# A helical minibinder against cytidine deaminase

A tryptophan sits at the heart of this site on cytidine deaminase, on a helix that also presents small alanines and acidic side chains, with a loop and strands alongside. The binder meets this surface with a pair of helices.

Target sequence: MEELDVDKAEKADVHRGGSLAGSRHDSGAQPVDWAALEEAAAAAMKNAYAPYSKFPVGAAALTGDGRIVSGCNVENASYGLTLCAECVLVGELQMTGGGLLRAFYCVDGEGTVLMPCGRCRQLLYEFSAPGMQLMTSRGIKTMDQVLPDAFGPEHLEETR

Starting binder sequence: NKLTEGQKQMARDMYNDAMFEMNMHIDAVNAGKLGEAQEREALRRIAQAFAIMRFLYRLLMAQ

In silico complex, binder last:
């Protein structure tokens, strides 16, 4: 069983993406490695550009095929151009092969877990796999628990 | 502080066991069928498993 080789996972650049060897007969979802996600979020936070708020944020997520994707906030003096960490994370998701997210972790500069704001919850919802989990200050919640009755792509397909 | 290869393998096994246990309790909480006392215990077990994973993650990464 070669899954979750921590030495290999840590030495294989977290931002590289890509799935582990996936030809196993085990079709069940891999357990979520919450410690790896926490560390990836903290590493991403250290790259934040937040000179105006002084509030760096880092986020990391696990994809369905086993990649860890991450992002940090990138502020702009023109306020409407600021990129949240979740936005940057979704950009990396698409740049590294796309797919859906199974788990999410977001931290501030002190390592304290953050909840995405409502806008970012809607952003993550569009890329969420069924049963996607988020670390929160009150425990691990599902996307449906943090954004009930979300608007999604299926609603556009129904109205076409 | 270097671990032997046998000690590293033991740490990886413990890490994976804690991860499995953490995920199992998360699934139980999210299924919504636990009583209040059972849910509090599951949350406690999740926190304990996560603490073990954090420690072992950092230990193995320092090798």
């Amino acid at each position: 069983m070669e899954e979750l080789d921590v030495d290999k996972a840590e030495k294989a650049d977290v931002h590289r993406g890509g799935s582990l060897a996936g030809s196993r007969h085990d079709s069940g979802a891999q357990p979520v490695d919450w410690a790896a996600l926490e560390e990836a979020a903290a590493a991403a936070m250290k790259n934040a550009y937040a000179p105006y708020s002084k509030f760096p944020v880092g986020a990391a997520a696990l994809t369905g095929d086993g990649r860890i994707v991450s992002g940090c906030n990138v502020e702009n003096a023109s306020y409407g151009l600021t990129l949240c960490a979740e936005c940057v994370l979704v950009g990396e998701l698409q740049m590294t092969g796309g797919g859906l997210l199974r788990a999410f972790y977001c931290v501030d500069g002190e390592g304290t877990v953050l909840m995405p704001c409502g806008r970012c919850r809607q952003l993550l919802y569009e890329f969420s796999a069924p049963g996607m989990q988020l670390m929160t200050s009150r425990g691990i919640k599902t996307m449906d628990q943090v954004l009930p009755d979300a608007f999604g792509p299926e609603h556009l397909e129904e109205t076409r | 502080n270097k671990l032997t290869e046998g000690q590293k393998q033991m740490a990886r096994d413990m890490y994976n066991d804690a991860m499995f246990e953490m995920n199992m309790h998360i699934d139980a909480v999210n299924a919504g069928k636990l009583g209040e006392a059972q849910e509090r215990e599951a949350l406690r077990r999740i926190a304990q498993a996560f603490a073990i994973m954090r420690f072992l993650y950092r230990l193995l990464m320092a090798q």

The structures, and every verdict on whether a substitution helps, harms or preserves binding, come from computation rather than measurement.

At the start, the binder's first helix lays Y15, M19, M22, N23 and I26 along target residues P31 to A35, while I26 and N30 reach the strand carrying I140 and T142. From the second helix, F50 nestles among the target's W34, A35, E38, Y105 and M135, and M53, R54, Y57 and R58 cover the stretch from D33 to E39. Each mutant is made from the best design so far and compared with it.

## 1. Y15R/I26F

Y15R/I26F is predicted to weaken binding severely. Binder Y15 normally hydrogen-bonds to target D33 and rests against A35, while I26 packs against the target's W34 and I140. Arginine might seem a good partner for an aspartate, but the mutant has no reliable placement. Either the missing tyrosine ring or the added bulk at 26 could be responsible.

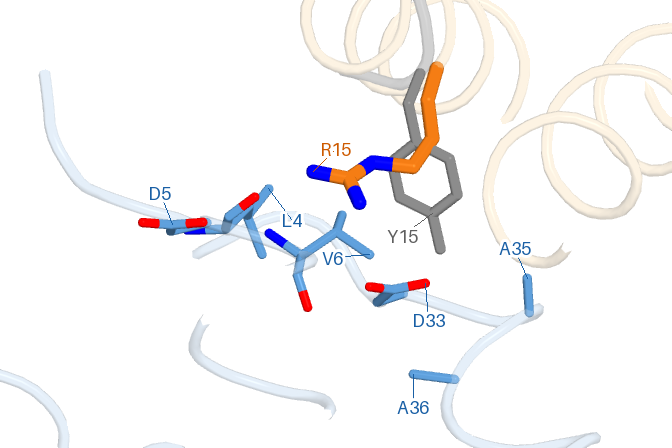
Y15R near target D33, A35 and A36, with the old side chain in gray, the new one in orange and target residues in blue. In every panel, a dashed line is a polar contact in that particular model; the text follows the consensus of the predictions, so the two can differ.

## 2. Y15H/N16K

The Y15H/N16K mutant ranks far lower than the start, and its position on the target is uncertain. Binder N16 has no regular partner, so suspicion falls on position 15, where the shorter histidine may not reach target D33 as tyrosine does. The new lysine could also contribute.

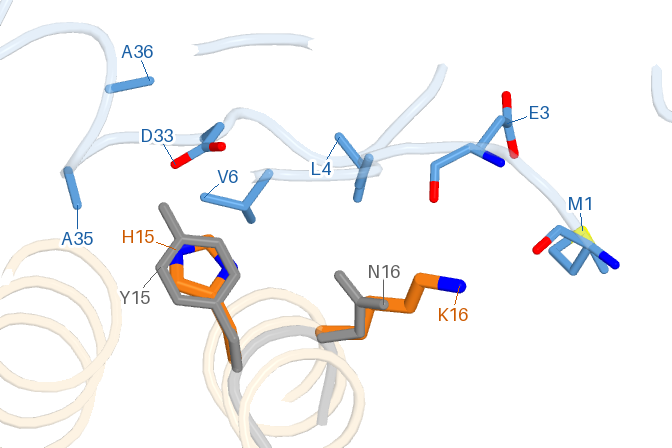
Y15H/N16K, with target residues including E3, L4, V6, D33 and A35.

## 3. N16F/N30L

N16F/N30L comes out far behind in the prediction. Both substitutions trade a polar amide for a hydrophobic group, and of the original residues only N30 consistently touches the target, at T142. No dependable complex emerges to show which change is poorly tolerated.

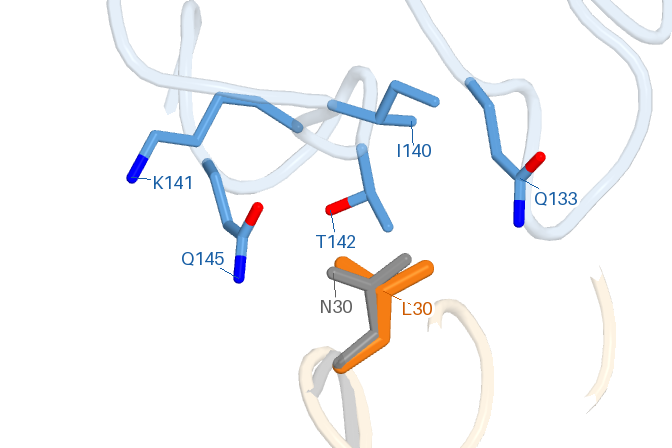
N30L beside target Q133, I140, K141 and T142.

## 4. H25Y

H25Y leaves predicted binding about where it was. The binder shifts on the target, but neither ring makes a lasting contact from this point on the first helix. The starting design remains the best so far.

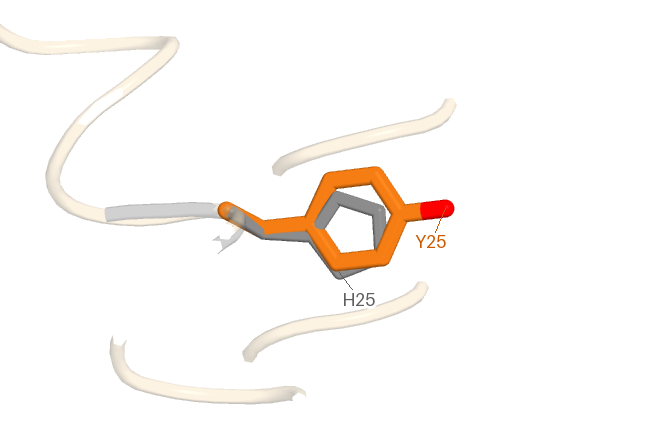
H25Y, with no target residue close enough to draw.

## 5. N23Y/N30T

N23Y/N30T is predicted to diminish binding sharply, leaving no well-defined pose. Binder N23 fits against target P31 and V32 and hydrogen-bonds to the V32 backbone. Such a bond demands a particular reach, which the much longer tyrosine is unlikely to match. However, N30T also alters the residue touching target T142, so the blame cannot be assigned.

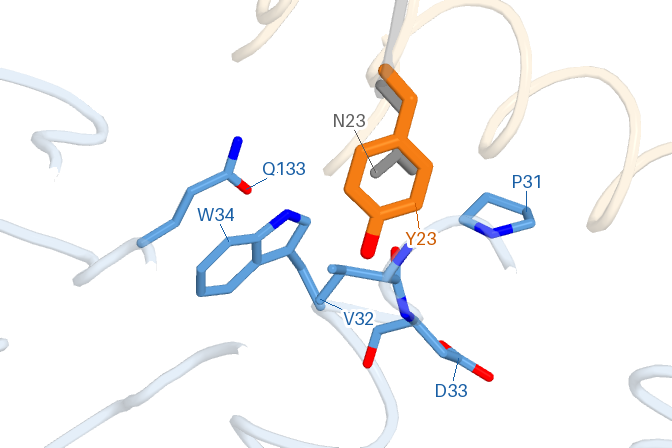
N23Y alongside target P31, V32, D33 and W34.

## 6. I26L/M61Q

With I26L/M61Q, the design ranks much lower and cannot be placed with confidence. Binder M61 has no persistent target contact, whereas I26 lies against target W34 and I140. Leucine has the same volume but branches differently, so shape may matter here, assuming M61Q is harmless.

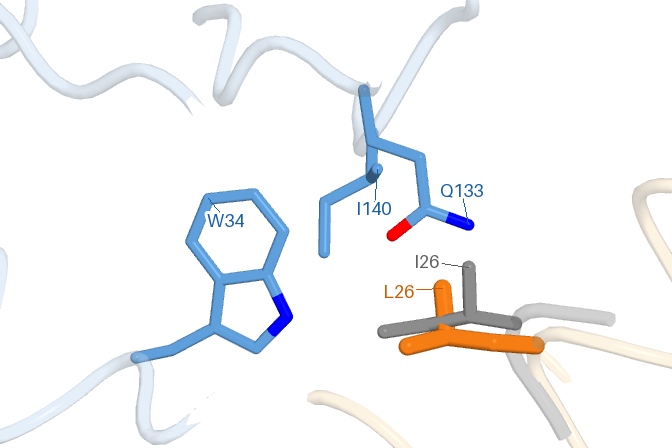
I26L next to target W34, Q133 and I140.

## 7. K8Q/N30Q

The prediction puts K8Q/N30Q far behind the start. Binder K8 holds no steady contact, though replacing it removes a positive charge from a binder facing an acidic site. N30Q lengthens the side chain that meets target T142. Without a trustworthy pose, neither explanation can be confirmed.

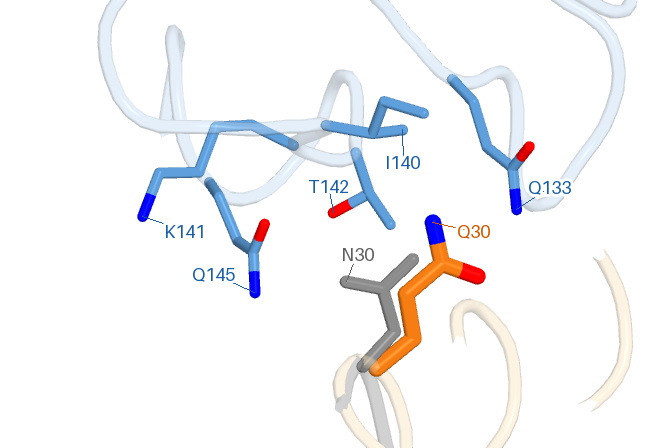
N30Q near target Q133, I140, T142 and Q145.

## 8. Q7E/N30L

Q7E/N30L is predicted to weaken binding greatly, and again no clear binding mode appears. Leucine replaces the amide at target T142, while Q7E adds negative charge at a position with no stable contact. N30L has now fared badly with different partners, which makes it suspect in this background without isolating it.

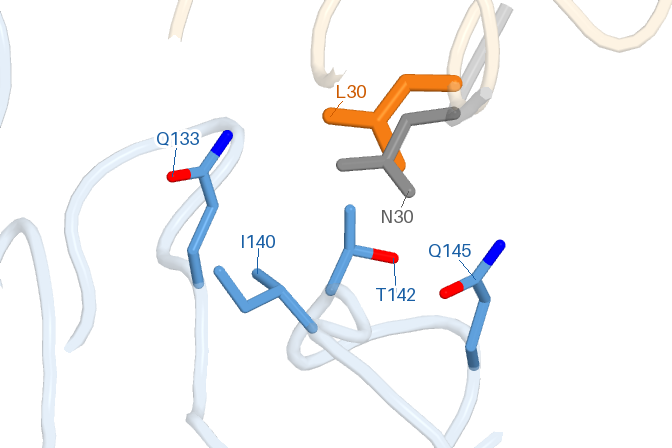
N30L with target Q133, I140, T142 and Q145.

## 9. M22S

M22S alone ranks far lower than the starting design, which is still the best so far. Binder M22 lies against target W34, and methionine's flexible, sulfur-bearing chain is well suited to an indole ring. Serine is short and polar, and with it the binder has no convincing placement. The likely cause is lost hydrophobic cover for the tryptophan.

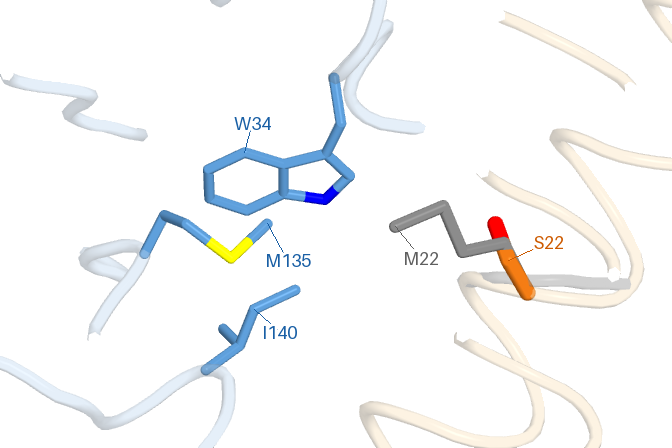
M22S beside target W34, M135 and I140.

## 10. F20Y/L60M

F20Y/L60M is predicted to strengthen binding. Binder F20 has no consistent contact, but tyrosine in its place packs against target R24 and P31, extending the interface over the loop region. Its hydroxyl may suit this partly exposed edge. Position 60 engages the target neither before nor after, so F20Y is the likelier contributor, though it is not tested alone. Both substitutions are carried forward.

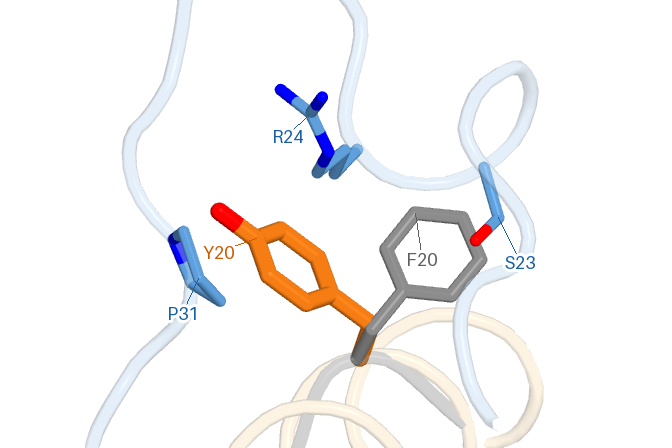
F20Y near target S23, R24 and P31.

## 11. I26V/N30L

I26V/N30L falls far behind the new best design in the prediction, with no reliable pose. Valine takes a carbon away from the side chain covering target W34 and I140, and leucine again replaces the asparagine at target T142. Looser packing at 26 is plausible, but cannot be separated from the change at 30.

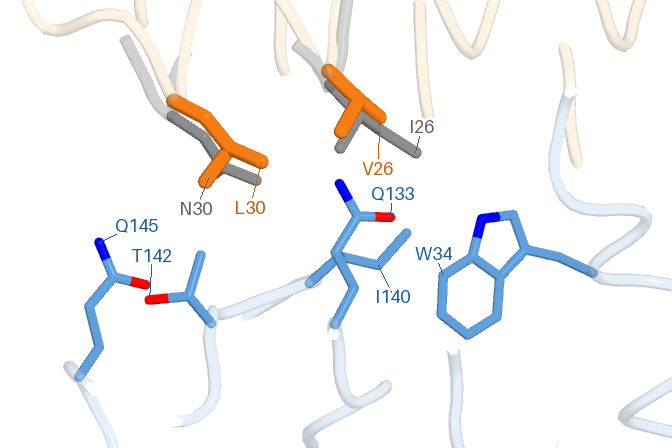
I26V/N30L with target W34, Q133, I140 and T142.

## 12. D17E

D17E ranks about level with the best design so far. The charge is conserved, and although the binder's placement shifts, neither acid finds a regular partner on the target. The substitution is not kept.

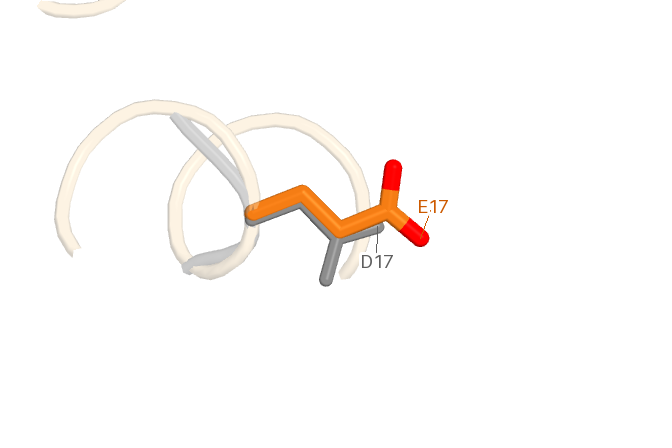
D17E, with no target residue within drawing distance.

## 13. G6E

G6E is predicted to boost binding and is carried forward. The contacts do not explain this, since neither residue steadily touches the target. Glutamate favors a helix more than glycine does, so it may stabilize the beginning of the binder's first helix.

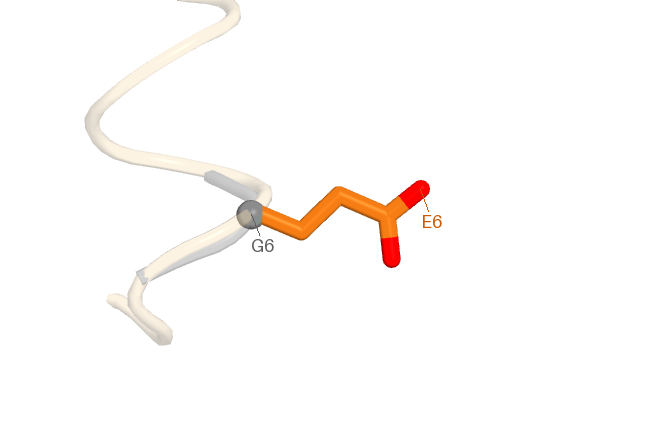
G6E, with no target residue near enough to appear.

## 14. N30F

N30F comes out far behind in the prediction, and the bound arrangement becomes uncertain. Here position 30 is changed on its own. Asparagine rests against target T142, and a large, rigid ring may simply not fit against that strand.

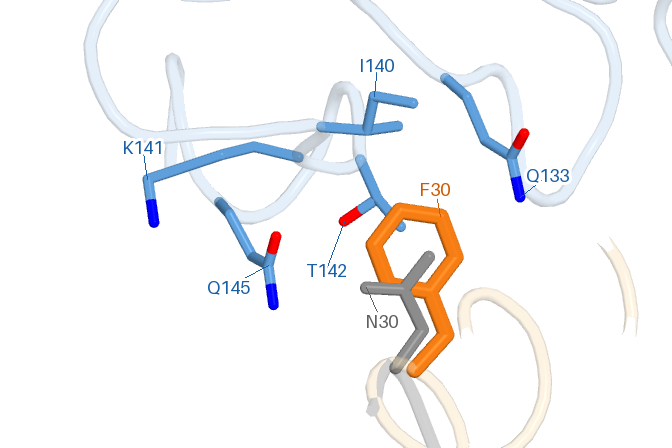
N30F beside target Q133, I140, K141 and T142.

## 15. N30Q/Y57R

N30Q/Y57R ranks higher and becomes the best design so far. Binder Y57 had packed against target A35, A36 and E39. Arginine keeps the alanine contacts and forms salt bridges with D33 and E39, a natural match for a small nonpolar patch flanked by acids. At position 30, glutamine leaves target T142 and hydrogen-bonds to Q133.

The pose shifts, and binder Y15 loses its contact with target A35. N30Q was part of a large predicted loss in mutant 7, so either K8Q caused that loss or glutamine's effect depends on the surrounding design.

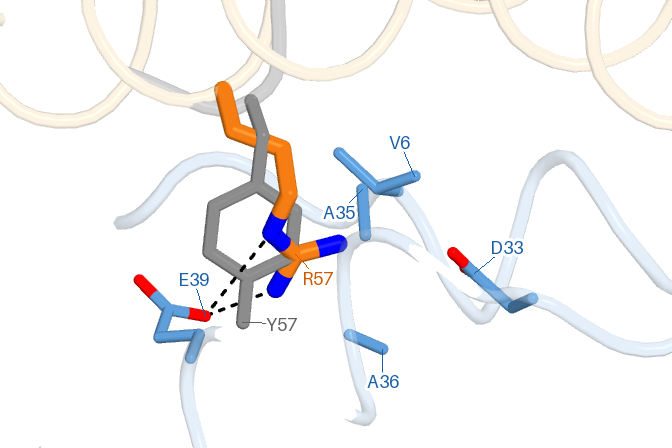
Y57R among target D33, A35, A36 and E39.

## 16. Y20R/R57Y

Y20R/R57Y is predicted to diminish binding drastically, and no credible pose remains. The binder gives up both the ring lying on target P31 and the arginine paired with D33 and E39. An arginine at 20 might also be repelled by target R24, but this mutant cannot apportion the damage.

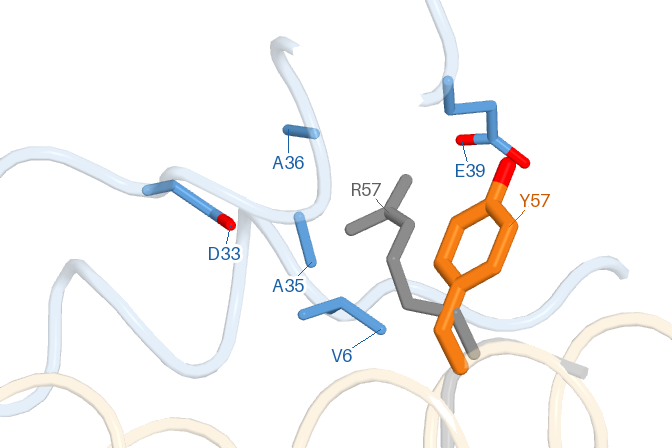
R57Y near target V6, D33, A35, A36 and E39.

## 17. K2L/R54N

K2L/R54N ranks lower than the best design so far. Binder position 2 lies in a loop and makes no sustained target contact with either side chain. At 54, asparagine still hydrogen-bonds to target E38, but arginine's salt bridge is gone. Losing that charge pair is the probable cost, although K2L removes a positive charge too.

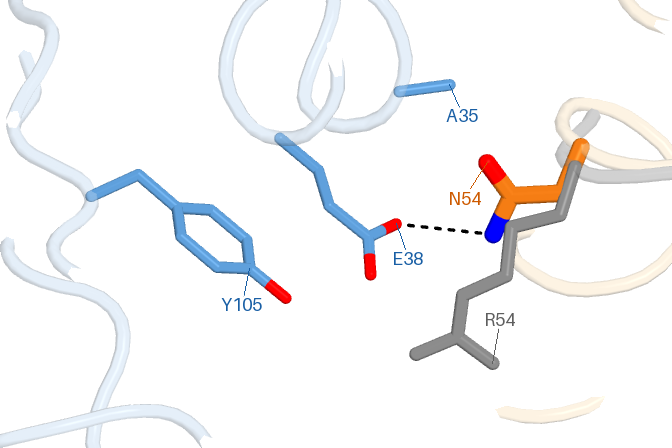
R54N with target A35, E38 and Y105.

## 18. R57Y

By itself, the reversion R57Y is predicted to weaken binding. Tyrosine packs against target A35, A36 and E39 but cannot form the salt bridges. Elsewhere, binder Y15 regains target A35, while Y20 loses P31 and Q30 loses its hydrogen bond to Q133.

Arginine is therefore preferred here and stays, perhaps because it also helps seat the first helix. The drop is smaller than in mutant 16, suggesting that Y20R did additional harm there.

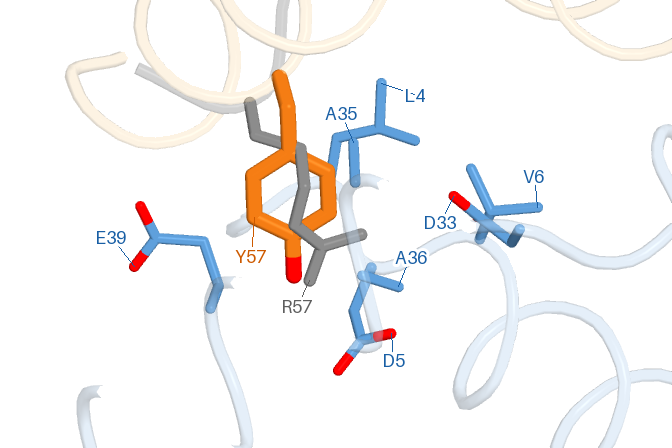
R57Y alongside target residues including L4, V6, D33, A35 and E39.

## 19. M24Y/Q30L

M24Y/Q30L comes out ahead in the prediction, and both substitutions are kept. Binder position 24 has no steady contact as methionine or tyrosine. Leucine at 30 gives up the hydrogen bond to target Q133 but still packs against it, and now also meets I140, K141 and T142.

Broader packing may outweigh the lost bond, though M24Y could contribute indirectly. Leucine at 30 also appeared in mutants 3, 8 and 11, which all ranked far lower. Their other substitutions may have been at fault, or the pose adopted since may accommodate leucine better.

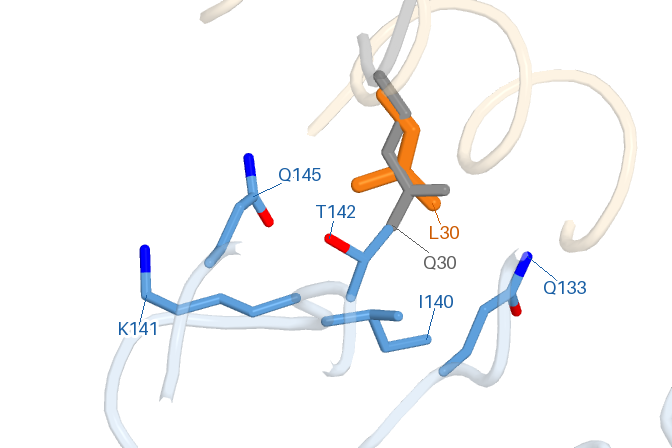
Q30L beside target Q133, I140, K141 and T142.

## What this target wants from a binder

The best design overall is mutant 19, which carries G6E/F20Y/M24Y/N30L/Y57R/L60M relative to the start. It ranks far higher than the starting design, and its interface is predicted with confidence.

Final binder sequence: NKLTEEQKQMARDMYNDAMYEMNYHIDAVLAGKLGEAQEREALRRIAQAFAIMRFLRRLMMAQ

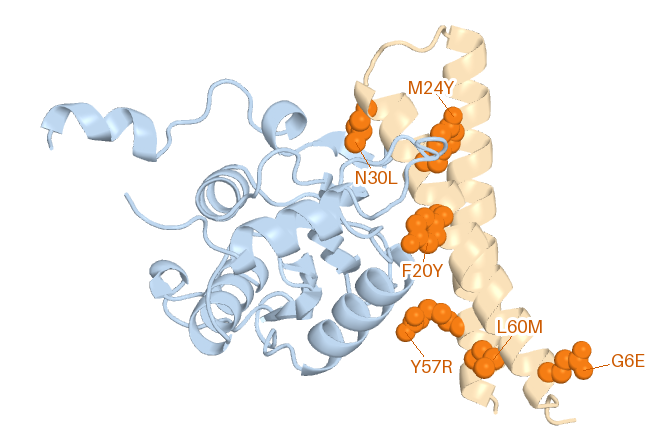
The whole final complex, with the target in pale blue, the binder in pale orange and side chains that differ from the start as orange spheres.

The predictions favor hydrophobic cover for target W34, supplied by binder M22, I26 and F50. The evidence is most direct for M22, while F50, like the neighboring M19 and M53, is supported by its contacts alone. Along the target loop, they favor binder Y15 bonding to D33, a compact N23 bonding to the V32 backbone, and Y20 lying against R24 and P31.

The acidic part of the site is best served in these models by arginines, with binder R54 pairing with E38 and R57 bridging D33 and E39. At binder position 30, leucine or glutamine can meet the target strands, though each ranked well only in designs carrying R57. Away from the interface, glutamate is preferred to glycine at position 6.

The predictions argue against serine at 22, phenylalanine at 30 and a return to tyrosine at 57. With less certainty, because those substitutions came in pairs, they also discourage replacing Y15 or N23, putting arginine at 20, neutralizing R54, or reshaping I26 even conservatively.